# Interface substitutions in a minibinder against an MmcB-related protein

The starting design is a helical minibinder of 64 residues, modelled against the DNA repair protein MmcB-related protein from an Alphaproteobacteria bacterium. All structures and binding effects described here are computed estimates, and confirming them would take experiments.

Target sequence: MLASSAIPDARALARGAGRLLADHGFACLGEFRLGNGRRADLAGIDERGRVVIVEIKCSLADYRADRKWPDYLGYCDLFYFAVGAGFPRRELEAAAARPDLSGLIVADGFGGAILRAAAERPLAPARRRALLVRFARTAASRLDLRADPRL

Starting design: MKIILLILVIIKYIIETAKNPKEAISDLKVLAVYLRYAEKEGFSEEEKEEFYKEFLEDIKKEKQ

Predicted complex (target, then binder):
Amino acid sequence: MLASSAIPDARALARGAGRLLADHGFACLGEFRLGNGRRADLAGIDERGRVVIVEIKCSLADYRADRKWPDYLGYCDLFYFAVGAGFPRRELEAAAARPDLSGLIVADGFGGAILRAAAERPLAPARRRALLVRFARTAASRLDLRADPRL
Amino acid sequence: MKIILLILVIIKYIIETAKNPKEAISDLKVLAVYLRYAEKEGFSEEEKEEFYKEFLEDIKKEKQ
Repeated sequence: MLASSAIPDARALARGAGRLLADHGFACLGEFRLGNGRRADLAGIDERGRVVIVEIKCSLADYRADRKWPDYLGYCDLFYFAVGAGFPRRELEAAAARPDLSGLIVADGFGGAILRAAAERPLAPARRRALLVRFARTAASRLDLRADPRL
Repeated sequence: MKIILLILVIIKYIIETAKNPKEAISDLKVLAVYLRYAEKEGFSEEEKEEFYKEFLEDIKKEKQ
């Protein structure tokens, strides 16, 4: 049934992955802009100041077209791919996906679970501080806009 | 009916082979996502059997 309904909605995957991360103590933002100009699908911080980034791959084609996902590895302590149950997960076990570093989440619109834990790679202190400040400023700005929408 | 028994076999395997309760809960959450996927896609009984047998085979490899 390759074509029947294979490609899940990225918003649904983000919701399920975000719920999983919240259960693990991360507060999350979607579409989080990094200092290198890249925009992570989902980013989270926990009470220890750890930074997690999740990149959603809706299809194998999405994964294979993305040659820039390694750019996120220097901007988080934990990196995850998030996919639906129909994704061919063996592709994310291959060396090109760096399974020694990257974790793997399986999700849908209701929730998610960790298939492979990410290797924790601590950020340099200066990078961590900058990321946490950027995260806080982004969250504050989005909250401000919600309370005082600027037409 | 056979599908229900296969799911119970998988649940039993997850519980019996877990190193701790958190691992069991995590693996059961993985199973839940796959169960919802199969229902959403409308798999036939034959398709479900193959899908869940593959899941069981994969988790067995992970626990070696």

The binder's second helix forms most of the interface. Its V30, V33 and Y34 cover a nonpolar patch made of target A85 and strand residues V106, A107, A113 and L115, while Y37 rests on the target loop at A85 and G86. Binder K29 forms a salt bridge with target D23, and R36 forms one with target D108 while lying against F110. Binder E41 hydrogen-bonds to target S4 and S5. On the binder's third helix, E62 pairs with target R89, and K61 sits near the like charge of target R90.

## Variant 1: E47S and E62R

With E47S and E62R, predicted affinity is essentially unchanged. Binder E47 only grazes target M1, and serine makes no lasting contact. Arginine at 62 gives up the salt bridge to target R89 and brushes L115, while binder Y34 gains contact with R89. The bridge therefore appears dispensable, or its loss is offset. The starting design remains the best design so far.

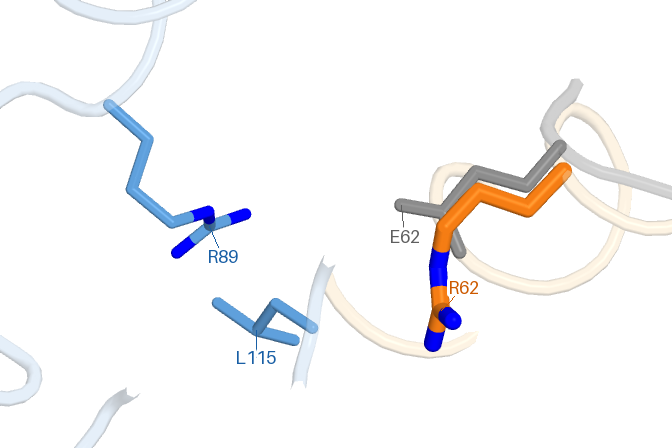
E62R near target R89 and L115, with the old side chain in gray, the new one in orange and target residues in blue. Each close-up shows one of several predicted models, with close polar atoms joined by dashes; the discussion ignores those that don't recur across predictions.

## Variant 2: R36E

R36E causes a large predicted loss, and the binder can no longer be placed reliably. Arginine pairs with target D108 and lays its long side chain against F110. Glutamate would instead present a negative charge to D108, so repulsion in place of attraction is the likely cause. The substitution is dropped.

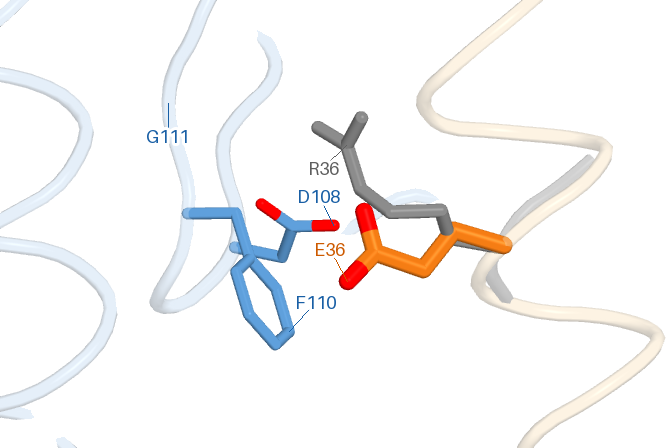
R36E laid onto the earlier design's pose, with target D108, F110 and G111.

## Variant 3: F51H and E62L

Computed binding goes down sharply with F51H and E62L. Histidine at 51 sits more closely against target A85 than phenylalanine does, and leucine at 62 trades the R89 salt bridge for contact with target L115 and R116. Binder S26 gains a hydrogen bond to the backbone of target I114, but binder D58 comes near the like charge of target E93. That repulsion may contribute, although the contacts do not clearly explain so large a loss. Neither substitution is kept.

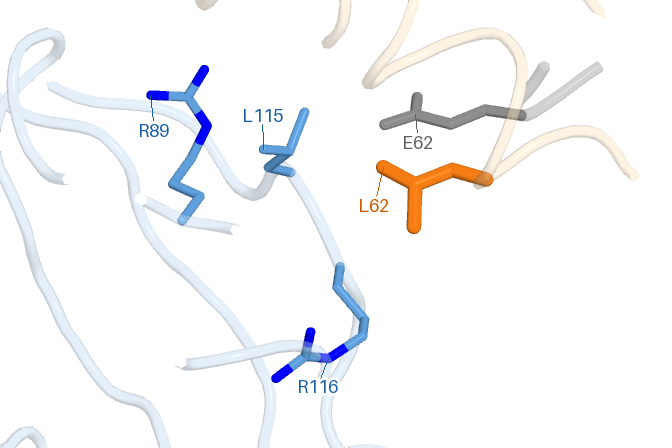
E62L with target R89, L115 and R116.

## Variant 4: I59L and E62K

The calculation is indifferent to I59L with E62K. Neither side chain at binder position 59 holds a contact with the target. Lysine at 62, like arginine before it, loses the bridge to target R89 and only skims L115, again suggesting that this ion pair adds little. The starting design stays in place.

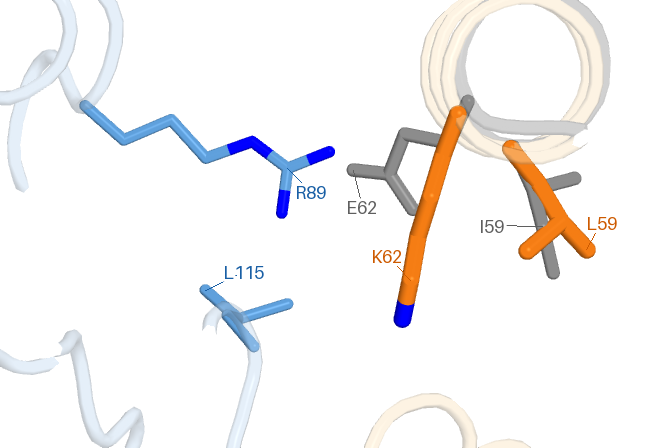
E62K and I59L, with target R89 and L115.

## Variant 5: Y34W and E62H

The variant carrying Y34W and E62H is expected to be a much weaker binder, and its placement is uncertain. Binder Y34 normally fits against target A85 and V106, where the larger tryptophan ring may lack room. Histidine removes the acidic partner of target R89, but variants 1 and 4 tolerate that loss, so suspicion falls mainly on the tryptophan. Both are discarded.

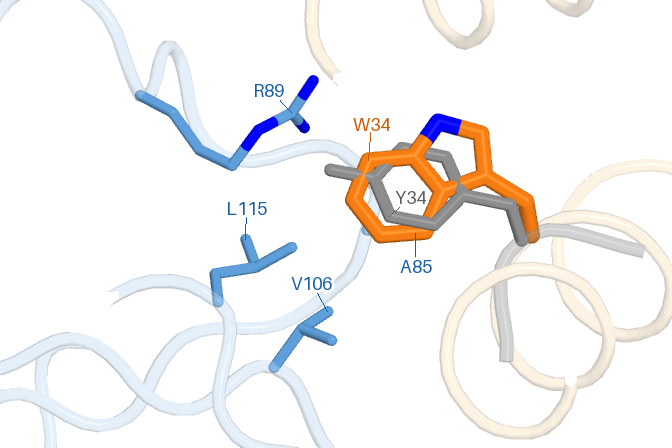
Y34W with target A85, R89, V106 and L115.

## Variant 6: Y34W and F51D

Pairing Y34W with F51D also gives a large predicted loss, with no dependable binding position. Aspartate puts a charge where binder F51 lightly meets the nonpolar target A85, which could be costly in itself. Still, the recurrence of Y34W strengthens the inference that tryptophan fits poorly against target A85 and V106. The pair is not retained.

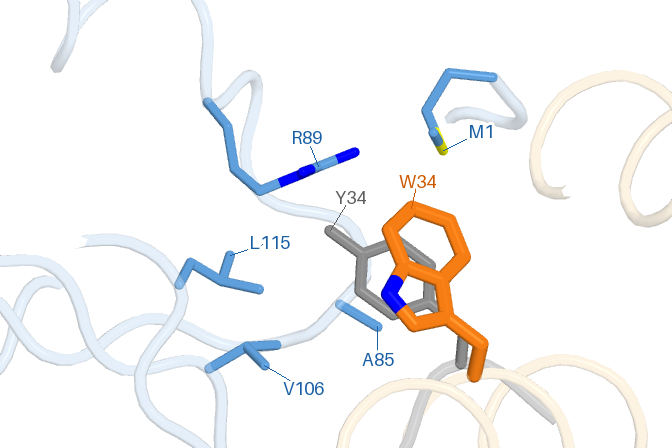
Y34W with target M1, A85, R89, V106 and L115.

## Variant 7: V33Y and Y34M

V33Y with Y34M is strongly disfavored by the calculation, which cannot settle on a bound arrangement. Binder V33 lies against target V106 and A107, and a tyrosine there may be too bulky to let the helix approach the strand. Methionine also removes the ring that covers target A85 and V106. The two effects cannot be separated, and neither substitution is kept.

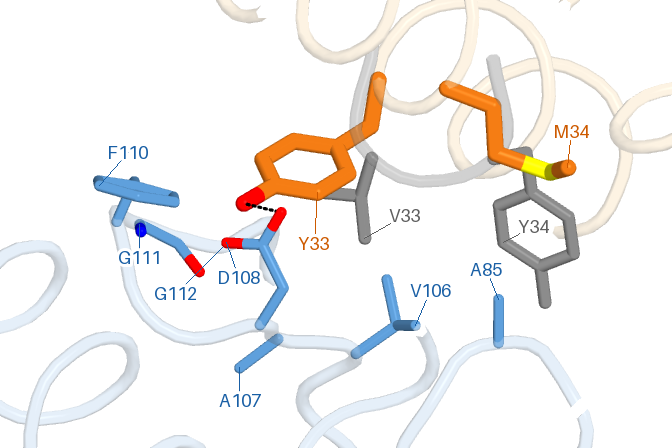
V33Y and Y34M with target A85, V106, A107, D108, F110, G111 and G112.

## Variant 8: R36F and Y37P

Predicted affinity decreases steeply with R36F and Y37P, and the modelled complex becomes unreliable. Phenylalanine cannot replace the salt bridge from binder R36 to target D108. Proline removes the ring resting on target A85 and G86 and, lacking a backbone amide hydrogen, probably distorts the helix. Either could account for the result, and both are dropped.

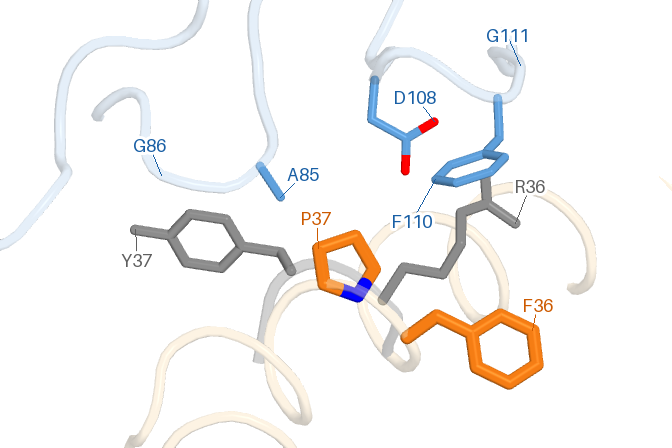
Y37P and R36F laid onto the earlier design's pose, with target A85, G86, D108, F110 and G111.

## Variant 9: Y37N and E41L

A large predicted loss follows Y37N and E41L, again without a trustworthy placement. The small, polar asparagine would cover less of target A85 and G86 than tyrosine does, and leucine cannot form the hydrogen bonds that binder E41 makes to target S4 and S5. This end of the helix plausibly loses its hold. The starting design is still the best design so far.

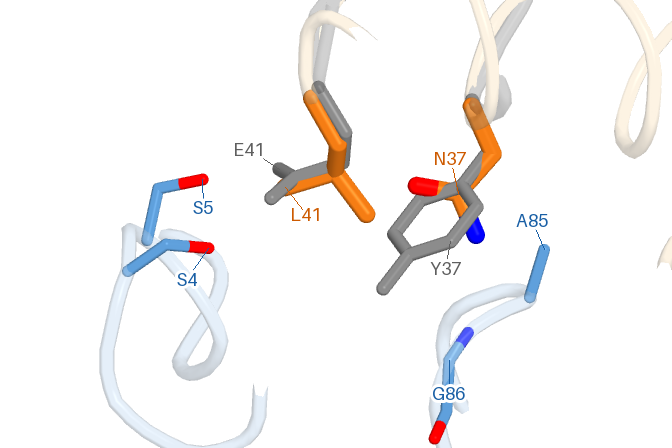
Y37N and E41L laid onto the earlier design's pose, with target S4, S5, A85 and G86.

## Variant 10: V33I and Y37W

Computed binding goes up with V33I and Y37W. Isoleucine keeps the contacts with target V106 and A107 and extends to D108 and G112. Tryptophan still covers target A85 and G86 and also reaches L2 and S4.

Elsewhere, binder K29 gains a hydrogen bond to the backbone of target G112, and binder E47 meets target L2. Binder V30 loses contact with target V106, and binder K61 is no longer close to target R90. Fuller nonpolar coverage may explain the gain, but neither substitution can be credited alone. This variant becomes the best design so far.

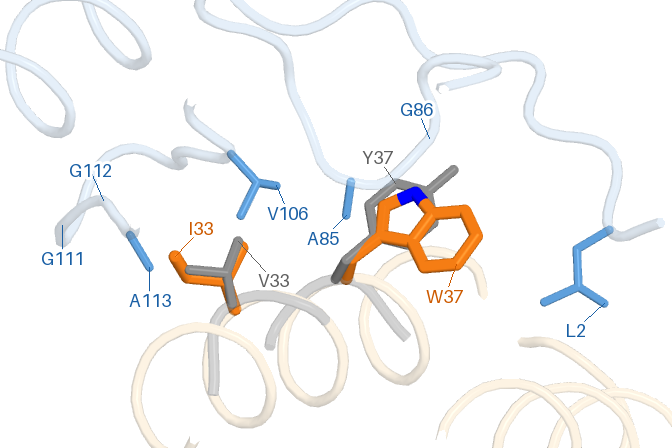
V33I and Y37W with target L2, A85, G86, V106, G111, G112 and A113.

## Variant 11: I33A and E41N

I33A with E41N is expected to bind far more weakly, and no reliable complex emerges. Alanine is too short to fill the space isoleucine occupies against target V106, A107, D108 and G112. Asparagine may also fall short of target S4, the hydrogen-bond partner of binder E41. A gap at the center of the interface is a plausible cause, and variant 10 stands.

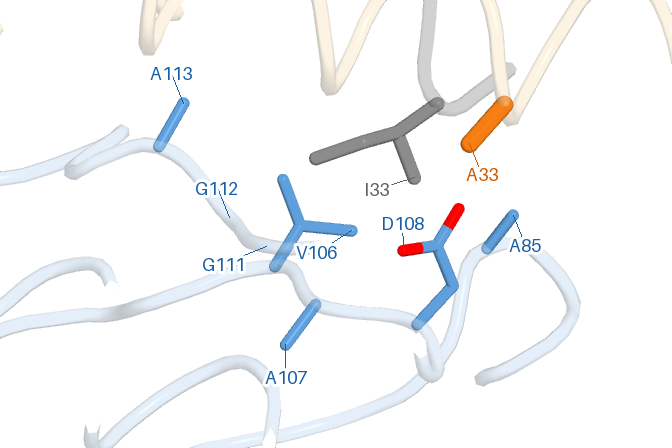
I33A with target A85, V106, A107, D108, G111, G112 and A113.

## Variant 12: S26N

S26N on its own yields a predicted gain. Binder S26 makes only glancing contact with target A113 and I114, whereas asparagine lies against I114 and hydrogen-bonds to its backbone. The longer side chain and its amide appear well suited to reaching the polar backbone of this strand. N26 joins I33 and W37 in the best design so far.

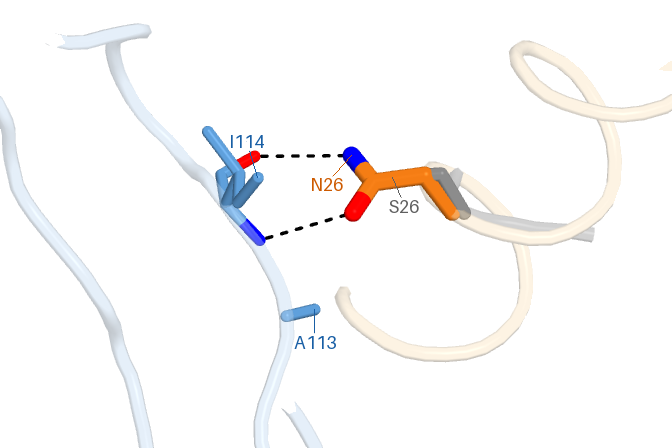
S26N with target A113 and I114.

## Variant 13: Y34M and F43S

Predicted affinity decreases with Y34M and F43S. Methionine retains contact with target A85 but not V106. In a binder loop, serine replaces a phenylalanine resting against target L2 and only brushes L2 and A3. Both changes reduce nonpolar contact, and neither is kept. The loss is milder than in variant 7, which hints that V33Y did much of the damage there, although the backgrounds differ.

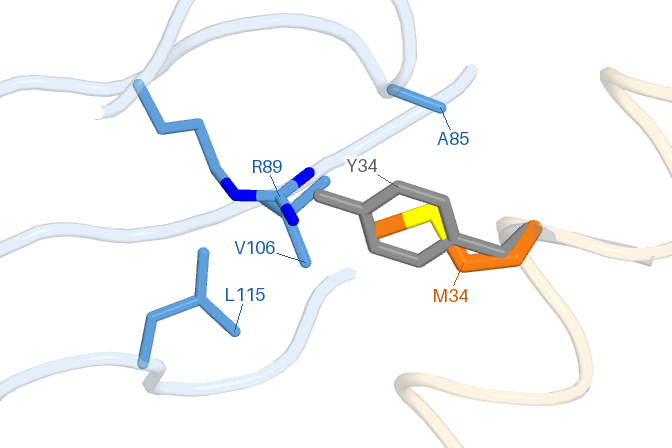
Y34M with target A85, R89, V106 and L115.

## Variant 14: K29H and E41H

The calculation heavily disfavors K29H with E41H. Histidine at 29, shorter than lysine and mostly uncharged, loses both the salt bridge to target D23 and the hydrogen bond to the G112 backbone, and only skims G112 and A113. Histidine at 41 exchanges the hydrogen bond to target S4 for a faint contact with A6, and binder E47 loses target L2. Removing polar links at two separate points on the helix probably explains the result. Variant 12 remains the best design so far.

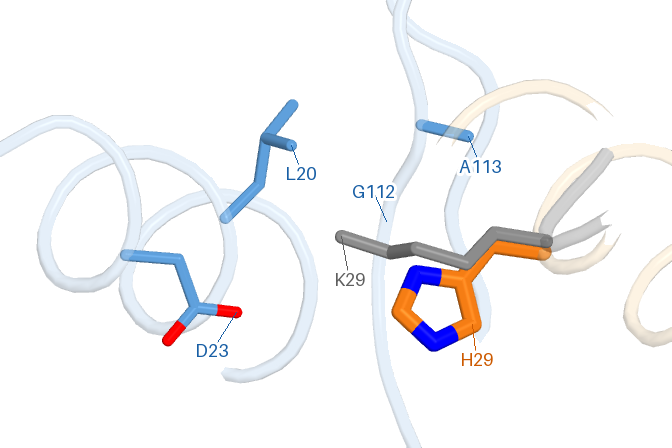
K29H with target L20, D23, G112 and A113.

## Variant 15: N26D and E62R

With N26D and E62R, computed binding goes down markedly. Aspartate loses the contact and hydrogen bond with target I114 and merely grazes A113, and binder K29 loses its bond to the target G112 backbone. Arginine at 62 holds no contact, although binder Y34 gains a hydrogen bond to target R89.

Because E62R is tolerated in variant 1, N26D is the likelier cause. Aspartate resembles asparagine in shape, but its side chain cannot donate a hydrogen bond to a backbone carbonyl. Both substitutions are dropped.

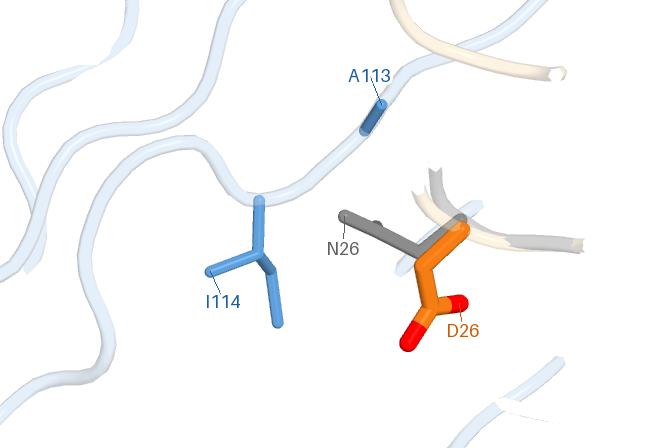
N26D with target A113 and I114.

## Variant 16: N26S and F43M

N26S with F43M is expected to be a weaker binder. Serine gives up the hydrogen bond to target I114, undoing the change made in variant 12. Methionine at 43 fails to hold target L2, binder W37 loses target L2 and S4, and binder F51 also loses L2. The return to serine could explain the loss by itself, though looser contact with the target's N-terminal segment may add to it. Variant 12 is retained.

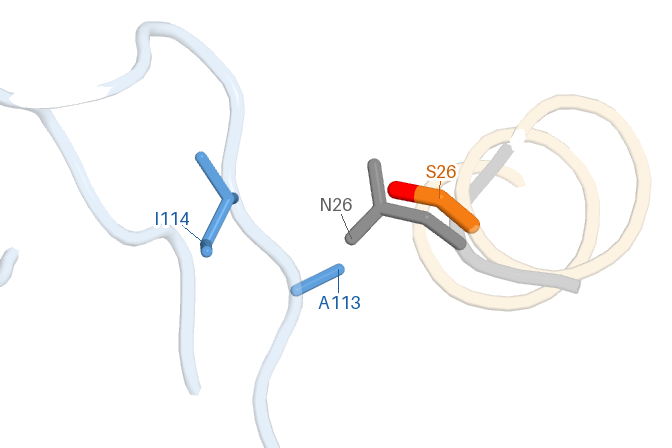
N26S with target A113 and I114.

## Variant 17: V30A and W37Y

V30A with W37Y is favored by the calculation. Valine at 30 lies against target A113 and L115, whereas alanine only lightly meets these residues and V106. Tyrosine at 37 keeps target A85 and G86 but releases L2 and S4. Elsewhere, binder N26 gains contact with target A113, binder E41 with target S5, and binder F51 with target A85, while binder E54 loses a hydrogen bond to the target M1 backbone.

Smaller side chains may let the helix seat better, but the contacts do not establish this or show which substitution matters. Tryptophan at 37 is evidently not required in this background. Both substitutions are carried forward.

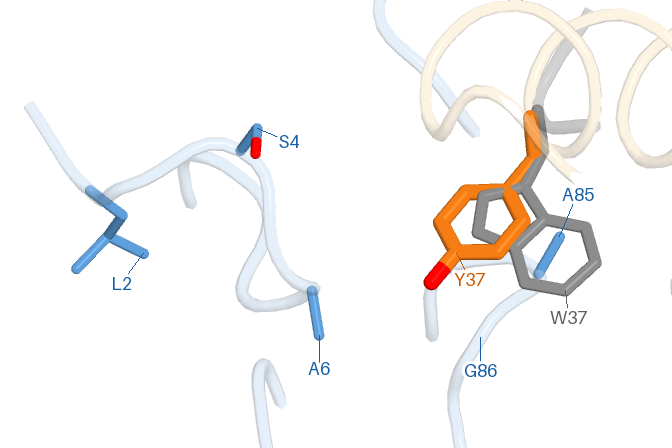
W37Y with target L2, S4, A6, A85 and G86.

## The resulting design

Variant 17 is the best design overall. It differs from the start by S26N, V30A and V33I, has a confidently modelled interface, and is expected to be a much stronger binder. On its third helix, D58 and E62 both form salt bridges with target R89, although both also lie near the like charge of target E93.

Final design: MKIILLILVIIKYIIETAKNPKEAINDLKALAIYLRYAEKEGFSEEEKEEFYKEFLEDIKKEKQ

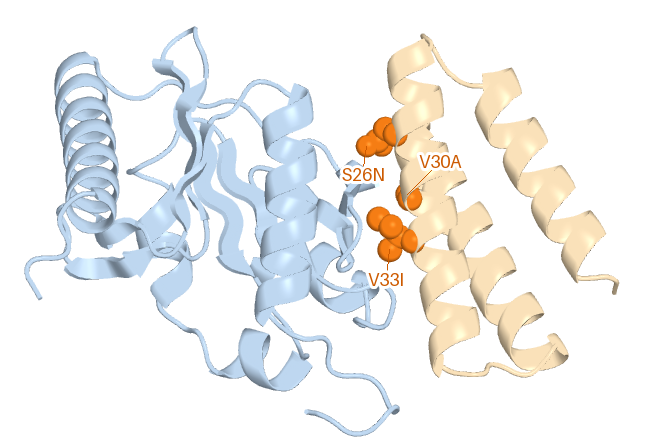
The final complex, with the target in pale blue, the binder in pale orange and the side chains that differ from the start as orange spheres.

## What this target wants from a binder

The predictions favor a helix laid across target residues V106 to L115 and the loop at A85 and G86, with closely sized side chains at its center. Binder position 33 does best with isoleucine, while variants carrying alanine or tyrosine there fare badly. Tyrosine suits position 34, and position 37 takes an aromatic ring, either tyrosine or tryptophan. Position 30 can be as small as alanine.

Around this center, the predictions favor asparagine at 26 for the backbone of target I114, lysine at 29 for target D23 and G112, and arginine at 36 for target D108 and F110. Glutamate at 41 and phenylalanine at 43 and 51 are worth keeping, though they are only ever replaced alongside other residues. The salt bridge from position 62 to target R89 appears optional.

The clearest feature to avoid is a negative charge at binder position 36, facing target D108. Aspartate at 26, tryptophan at 34 and proline within the binding helix also accompany large predicted losses.